An exposed tyrosine marks one end of this site on the twitching motility protein PilT from Oscillatoriophycideae, next to a leucine-rich surface with a polar rim. The binder is a 68-residue minibinder that meets it with two helices. All structures and outcomes here are computed, so any change in binding is a prediction rather than a measurement.

Target sequence: MLAVDTNTFVRLLTQDDEPQYDKSLQIFQKQDIFVPDTVLLETEWVLRFAYNFKPSEICQVFRNLLGLPNVHPTNATLIAQALRWHENSLDFADALHLAQSQSCSVLYTLDAKFAKR

Starting binder: SERRREARARREEERAKRNPQVLAELAELQRRAREAKGKDEELTEELIKEFFELLGEMVRYNKAVAAQ

Predicted complex (target, then binder):
Amino acid sequence: MLAVDTNTFVRLLTQDDEPQYDKSLQIFQKQDIFVPDTVLLETEWVLRFAYNFKPSEICQVFRNLLGLPNVHPTNATLIAQALRWHENSLDFADALHLAQSQSCSVLYTLDAKFAKR
Amino acid sequence: SERRREARARREEERAKRNPQVLAELAELQRRAREAKGKDEELTEELIKEFFELLGEMVRYNKAVAAQ
């Protein structure tokens, strides 16, 4: 499984460097891709501020991305909830933080269990 | 002032027309990806390529609108 960073994802989005786009596309096509929450946050920021995407457009893009069979988020259910809130006027970073806060006890519990083994 | 408002309104109208078309194609692509369920590597690669092509179209359109 390969973790993608924001710069690779931005290359796929902007397509302003054809050789880099082709290389990034092949990597994305040939491997299972892990998308960290921080990459989603940075990508939303780029889409919103650099390219004037509206919340509904960003949510559709992220739903498509996360719906690809080889793409793996940290928590699909949590992110889907954040996307629903974002479409309904909550800032995406706030929506993600709120969704993570609802499952914080689960995350802390998992950390404690992993620390024990 | 009136001419500037009319030019801006025309650009926003063009954006409003293009974006729903691309969003509809993205929604259809999402449906195809769900139906595929990762059963076919060739289809998965095609879905990924189509996704980024559609996304690139939105990026390019938004850049063209902002370039004015």

Each variant puts mutations into the incumbent, meaning the best design so far, and is compared with it.

## Variant 1: R15->L and N19->P

In binder helix 1, R15 hydrogen-bonds to the backbone of target N52 and sits near the like charge of target K54, while N19 hydrogen-bonds to target E57. If the binder takes on R15->L and N19->P, its engagement with the target will likely be preserved. Neither replacement keeps a steady contact, so these bonds may be worth little, or relief of the charge repulsion may offset their loss. The starting design remains the incumbent.

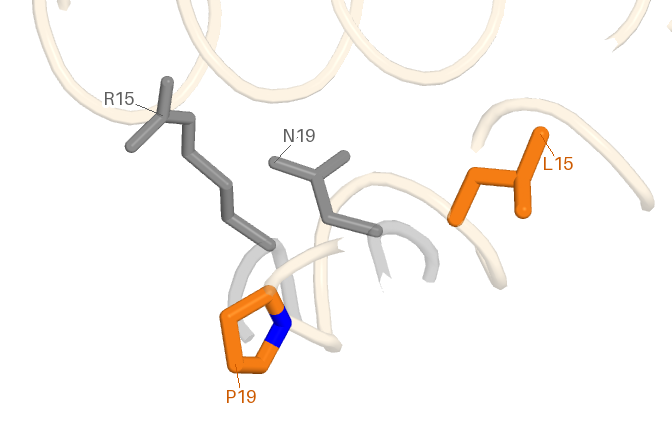
R15->L and N19->P with the old binder laid onto the new pose, old side chains gray and new ones orange; target residues, blue in close-ups, are too distant to be drawn. Each close-up shows one of several predicted models, with close polar atoms joined by dashes; the description keeps to bonds found in a majority of the models.

## Variant 2: E45->P and F52->V

In helix 2, binder E45 touches target Q29 and forms a salt bridge with K30, while binder F52 lies against target F9, L12, Y21 and F28. With E45->P and F52->V, binding probably deteriorates. The salt bridge goes, valine no longer reaches F9 or F28, and the binder shifts on the target. Either mutation could be responsible, and neither is kept.

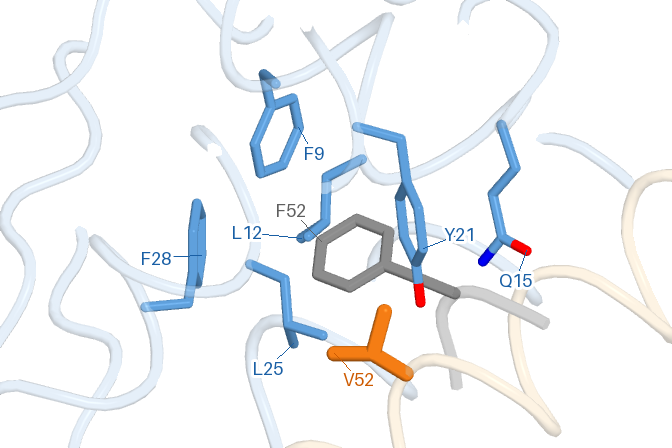
F52->V with target F9, L12, Q15, Y21, L25 and F28.

## Variant 3: E50->Q

Binder E50, in helix 2, has no lasting contact with the target. Were the binder to take on E50->Q, the predicted result would be a large improvement in binding. Glutamine makes no steady contact either, but elsewhere binder E12 gains a salt bridge with target K54 and binder Q30 loses its hydrogen bond to target Q60. Removing a negative charge may help indirectly, though the contacts don't explain so large a gain. This becomes the incumbent.

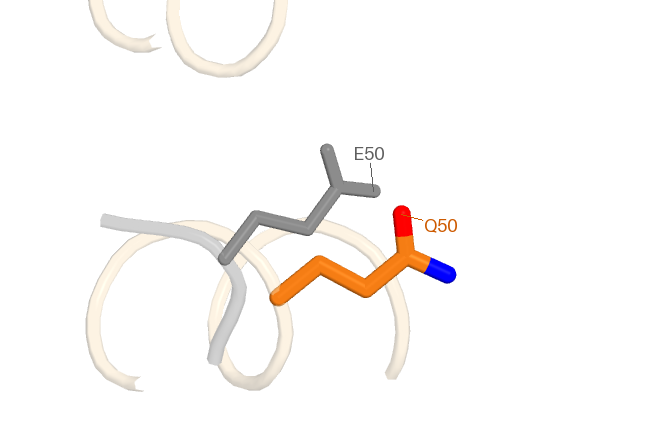
E50->Q, with no target residue near enough to draw.

## Variant 4: E45->D

Binder E45 still rests against target Q29, hydrogen-bonds to it through the backbone and pairs with target K30. Once E45->D is made, the modelled interaction is badly undermined. Aspartate keeps all of those contacts, although binder R34 loses target G67 and P69. The shorter side chain, a poorer helix former, may hold the salt bridge only at a cost, but the size of the drop is unexplained. E45 stays.

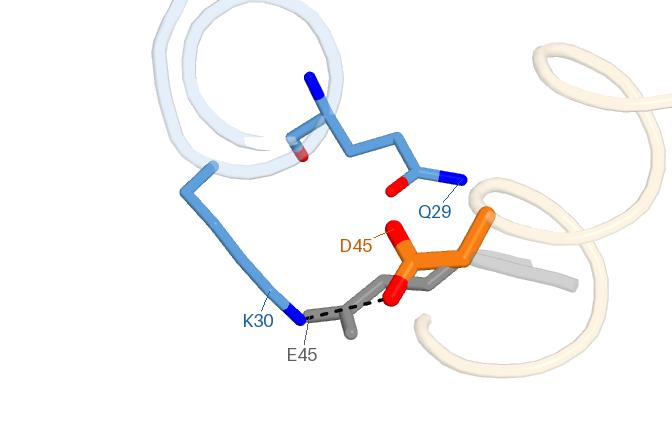
E45->D with target Q29 and K30.

## Variant 5: G56->M and R60->Q

In helix 2, binder G56 only grazes target L13 and Q15, and binder R60 hydrogen-bonds to Q15. The mutant carrying G56->M and R60->Q classifies as affinity-neutral in the prediction. Methionine spreads over target L12, L13, Q15, Y21 and L25, and glutamine bonds to the backbone of target T14, while the salt bridge to target K54 disappears. Gains and losses may cancel, so more contact need not mean a better design. The incumbent stands.

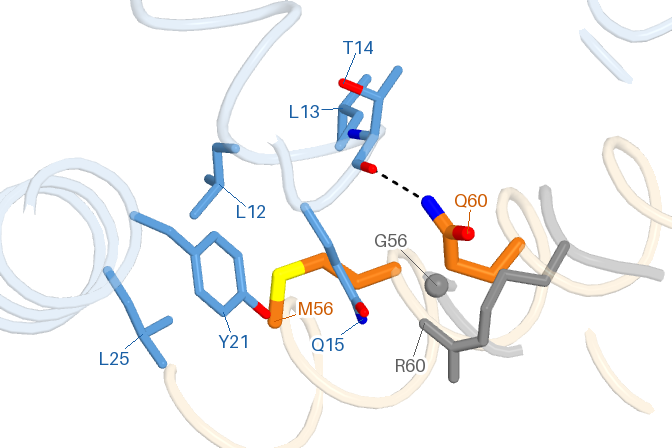
G56->M and R60->Q with target L12, L13, T14, Q15, Y21 and L25.

## Variant 6: R60->N

Here binder R60, the hydrogen-bond partner of target Q15, changes alone. It seems that R60->N is unfavorable to predicted binding. Asparagine bonds to the backbone of target T14 but loses Q15. Arginine and glutamine both reach Q15, so length may matter, although the added methionine clouds the glutamine comparison. R60 is retained.

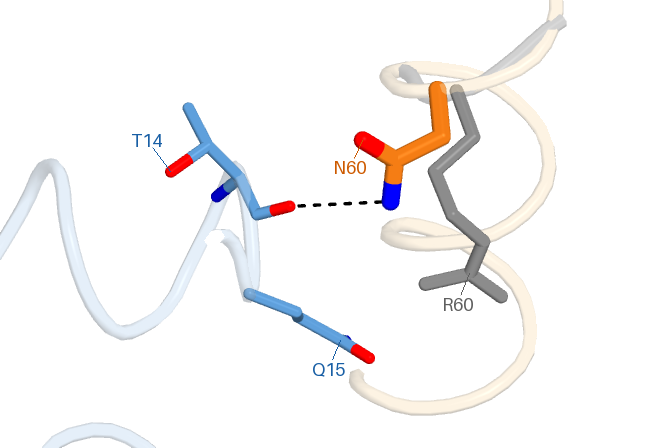
R60->N with target T14 and Q15.

## Variant 7: Q30->N

Binder Q30, in helix 1, lies across target N64, G67 and L68. If the binder takes on Q30->N, its engagement will likely be impaired. Asparagine touches only N64, and further along the helix binder E12 and R15 lose target K54. A short polar group may suit this partly nonpolar spot poorly and cause the helix to settle differently. The mutation is dropped.

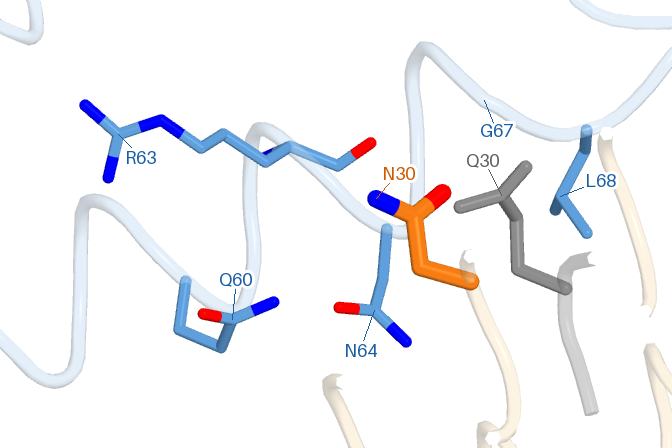
Q30->N with target Q60, R63, N64, G67 and L68.

## Variant 8: F51->I

The ring of binder F51, in helix 2, sits against target N64, L65 and L68. For the F51->I variant, binding probably weakens. Isoleucine makes only glancing contact with the same residues. It is hydrophobic too, so what it appears to lack is the reach and broad face of the ring. The incumbent keeps F51.

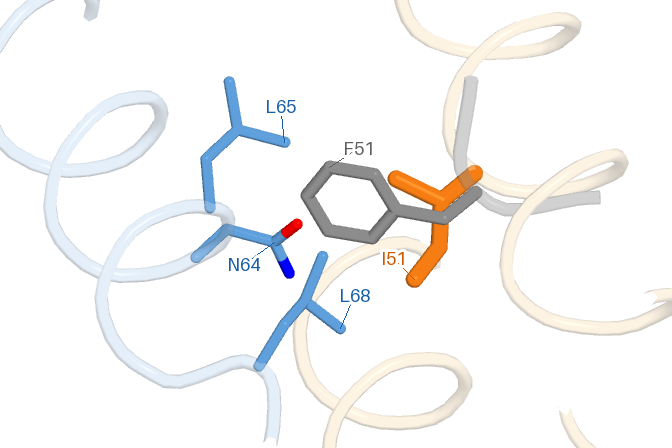
F51->I with target N64, L65 and L68.

## Variant 9: E25->Q and Q30->E

In helix 1, binder E25 has no steady target partner, while Q30 covers target N64, G67 and L68. Were the binder to take on E25->Q and Q30->E, the expected result would be a loss of binding. Binder Q25 stays clear of the target, and E30 instead hydrogen-bonds to target Q60 and forms a salt bridge with R63. As with asparagine here, the contacts to target K54 vanish, so the new pairing may come at the expense of helix placement. E25->Q could also contribute, and neither mutation is kept.

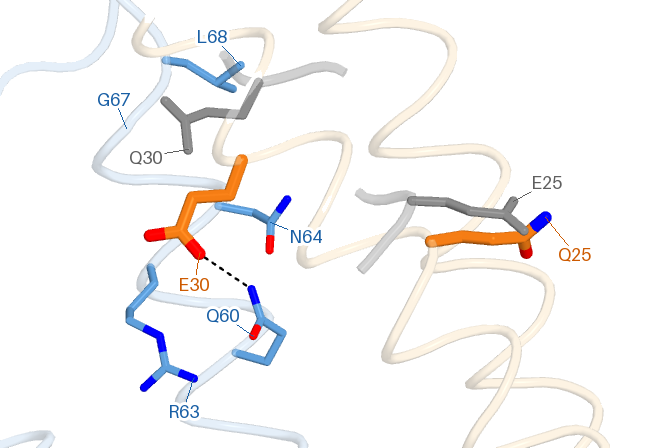
Q30->E and E25->Q with target Q60, R63, N64, G67 and L68.

## Variant 10: L23->N and L55->D

Binder L23, in helix 1, leans on target E57 and Q60, and binder L55, in helix 2, meets target L13 and V61. Once L23->N and L55->D are made, the predicted interaction is severely undermined. No reliable bound arrangement emerges, so there are no new contacts to read. Burying aspartate against hydrophobic residues is a plausible cause, but losing L23 may matter as well. Both leucines stay.

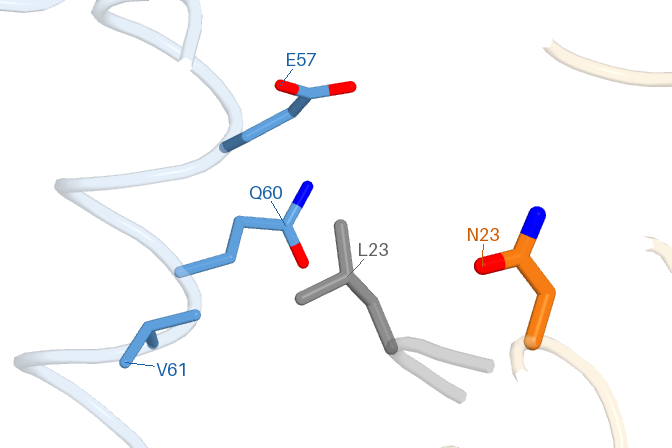
L23->N laid onto the earlier design's pose, with target E57, Q60 and V61.

## Variant 11: F52->I and V59->A

Binder F52 now touches target L12, L25, F28, L65 and L68, and binder V59, later in helix 2, touches target T14, Y51 and F53. The mutant with F52->I and V59->A comes out as affinity-enhancing in the prediction. Isoleucine keeps L12, L25 and F28, alanine keeps all of valine's partners, and binder I48 gains target F28. Smaller side chains may let the helix sit more snugly, though the credit can't be divided. Unlike the earlier valine at 52, which came with E45->P, isoleucine reaches F28. This is the new incumbent.

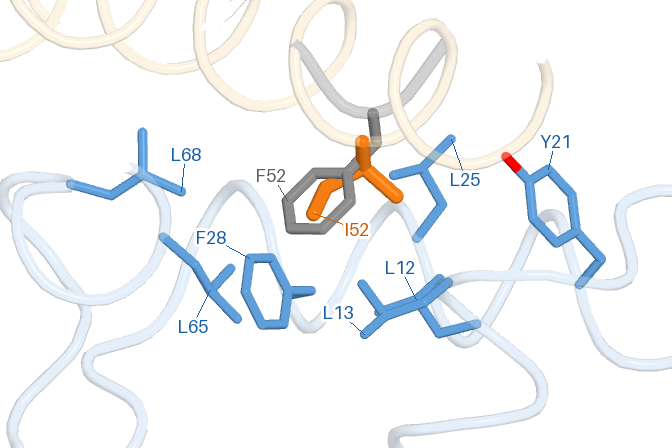
F52->I with target L12, L13, Y21, L25, F28, L65 and L68.

## Variant 12: E53->Q

Binder E53, in helix 2, rests against target L25. In the model, E53->Q seems inconsequential for binding. Glutamine makes the same contact, which suggests that leucine meets the carbon stem of the side chain and the charge matters little. The incumbent is unchanged.

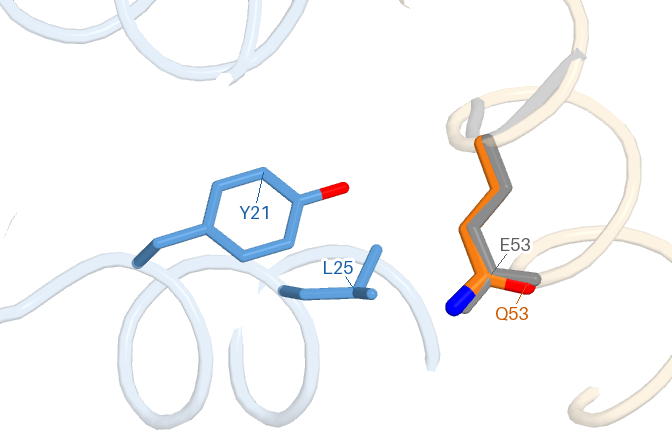
E53->Q with target Y21 and L25.

## Variant 13: L23->K

Binder L23 lies alongside target E57 and Q60. If the binder takes on L23->K, its engagement will likely be greatly impaired. The prediction no longer settles on a trustworthy complex. Lysine might look like a partner for E57, but this position seems to need a nonpolar group, perhaps to cover the stems of those side chains near target V61. That also fits the earlier variant containing asparagine here. L23 stays.

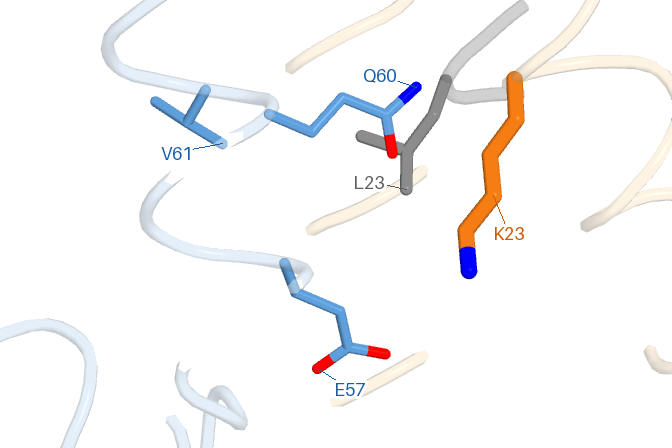
L23->K with target E57, Q60 and V61.

## Variant 14: E41->P

Binder E41, early in helix 2, makes no persistent target contact. For the E41->P variant, binding probably persists unchanged. Proline also stays off the target, and only a hydrogen bond from binder R34 to the backbone of target G67 is lost. The first turn of a helix often tolerates proline, which may explain this. The mutation is not carried forward.

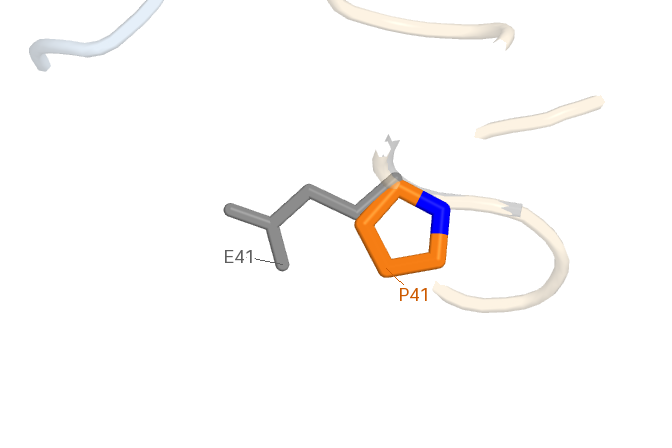
E41->P, with no target residue within drawing range.

## Variant 15: P20->K and K49->A

Binder P20, in helix 1, has no steady target contact, and binder K49, in helix 2, touches target L25 and Q29. Were the binder to take on P20->K and K49->A, the computed result would be an improvement in binding. Binder K20 stays off the target, and A49 keeps both of lysine's partners. Elsewhere, binder L23 gains target V61, and binder R15 leaves the like-charged target K54. Removing proline may regularize helix 1, or alanine may suit target L25 better than a long charged chain. Both go into the new incumbent.

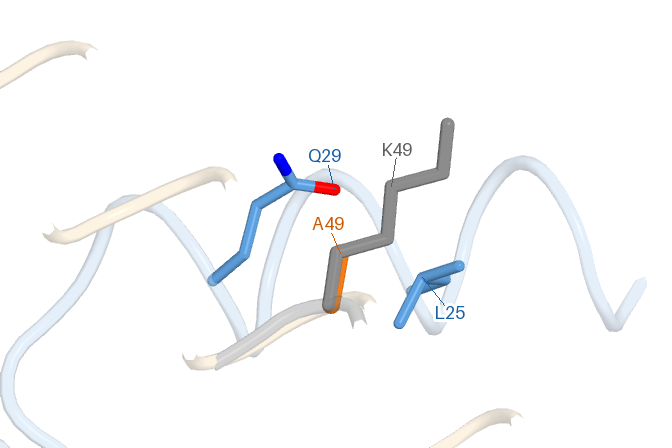
K49->A with target L25 and Q29.

## Variant 16: E13->K and Q30->A

In helix 1, binder E13 has no regular target partner, while Q30 touches target G67 and L68. Once E13->K and Q30->A are made, the interaction is expected to hold as in the incumbent. Binder K13 finds no partner and alanine only brushes the target, but binder L26 picks up target N64. Glutamine thus looks replaceable in this background. Alanine may avoid the polar mismatch suspected for asparagine and glutamate, unless E13->K masks a cost. The incumbent stands.

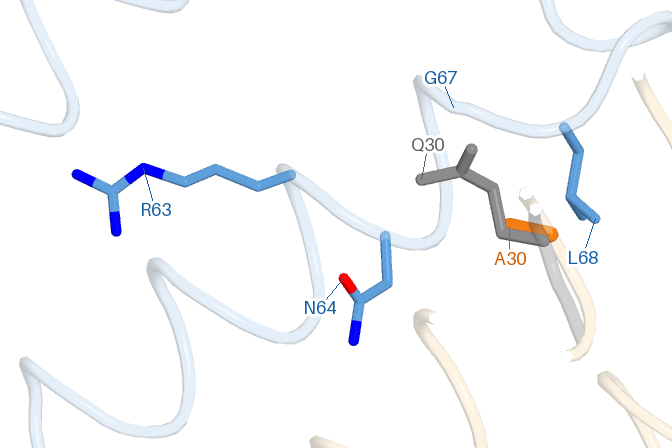
Q30->A with target R63, N64, G67 and L68.

## Variant 17: A49->P and F51->M

Binder A49 touches target L25 and Q29, and binder F51 covers target N64, L65 and L68. The mutant with A49->P and F51->M is classed as affinity-reducing in the prediction. Proline keeps alanine's partners, but methionine loses L65. A mid-helix proline could distort helix 2, and methionine, like isoleucine, may fill the ring's space poorly. The two effects can't be separated, and neither mutation is kept.

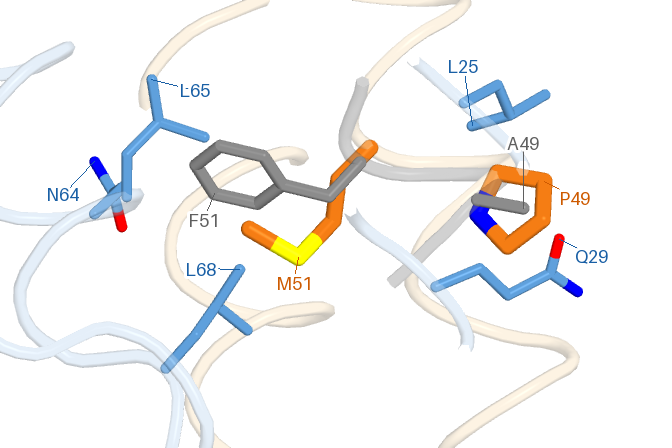
F51->M and A49->P with target L25, Q29, N64, L65 and L68.

## Variant 18: E53->M and L55->R

Binder E53 touches target L25, and binder L55 sits against target L13 and V61. It seems that E53->M with L55->R is strongly unfavorable to predicted binding. No dependable docking is found. Arginine is the likelier cause, since it puts a charge on a hydrophobic patch, as aspartate did, though neither was tried alone. The incumbent is retained.

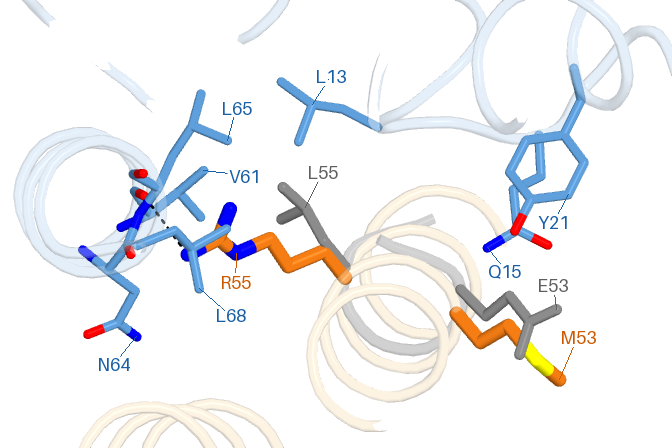
L55->R and E53->M with target L13, Q15, Y21, V61, N64, L65 and L68.

## The resulting design

The best design is variant 15, carrying P20->K, K49->A, E50->Q, F52->I and V59->A. It is predicted to bind far better than the start, with a confidently modelled interface.

Final binder: SERRREARARREEERAKRNKQVLAELAELQRRAREAKGKDEELTEELIAQFIELLGEMARYNKAVAAQ

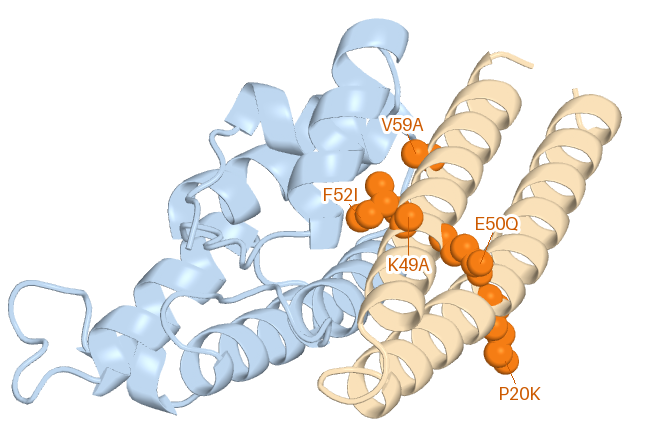
The final complex, with the target pale blue, the binder pale orange and side chains that differ from the start as orange spheres.

## What this target wants

The predictions favor a hydrophobic face on binder helix 2: phenylalanine at 51 against target N64, L65 and L68, isoleucine at 52 against L12, L25 and F28, and leucine at 55 against L13 and V61. Binder I48 and M58 extend this face but were never varied. Alanine suffices at 49 and at 59, beside target Y51, although each arrived with a second mutation. On helix 1, the predictions favor leucine at 23.

Around the edge, they favor glutamate at binder 45, paired with target K30, and arginine over asparagine at 60. Glutamine suits 30, where alanine also appears tolerable, and is much preferred to glutamate at 50 despite making no steady contact.

They argue against charged or polar residues at binder 23 and 55, and against shortening E45 or replacing the ring at 51. Proline in the middle of helix 2 is suspect, and an added salt bridge or extra contact is no guarantee of better predicted binding.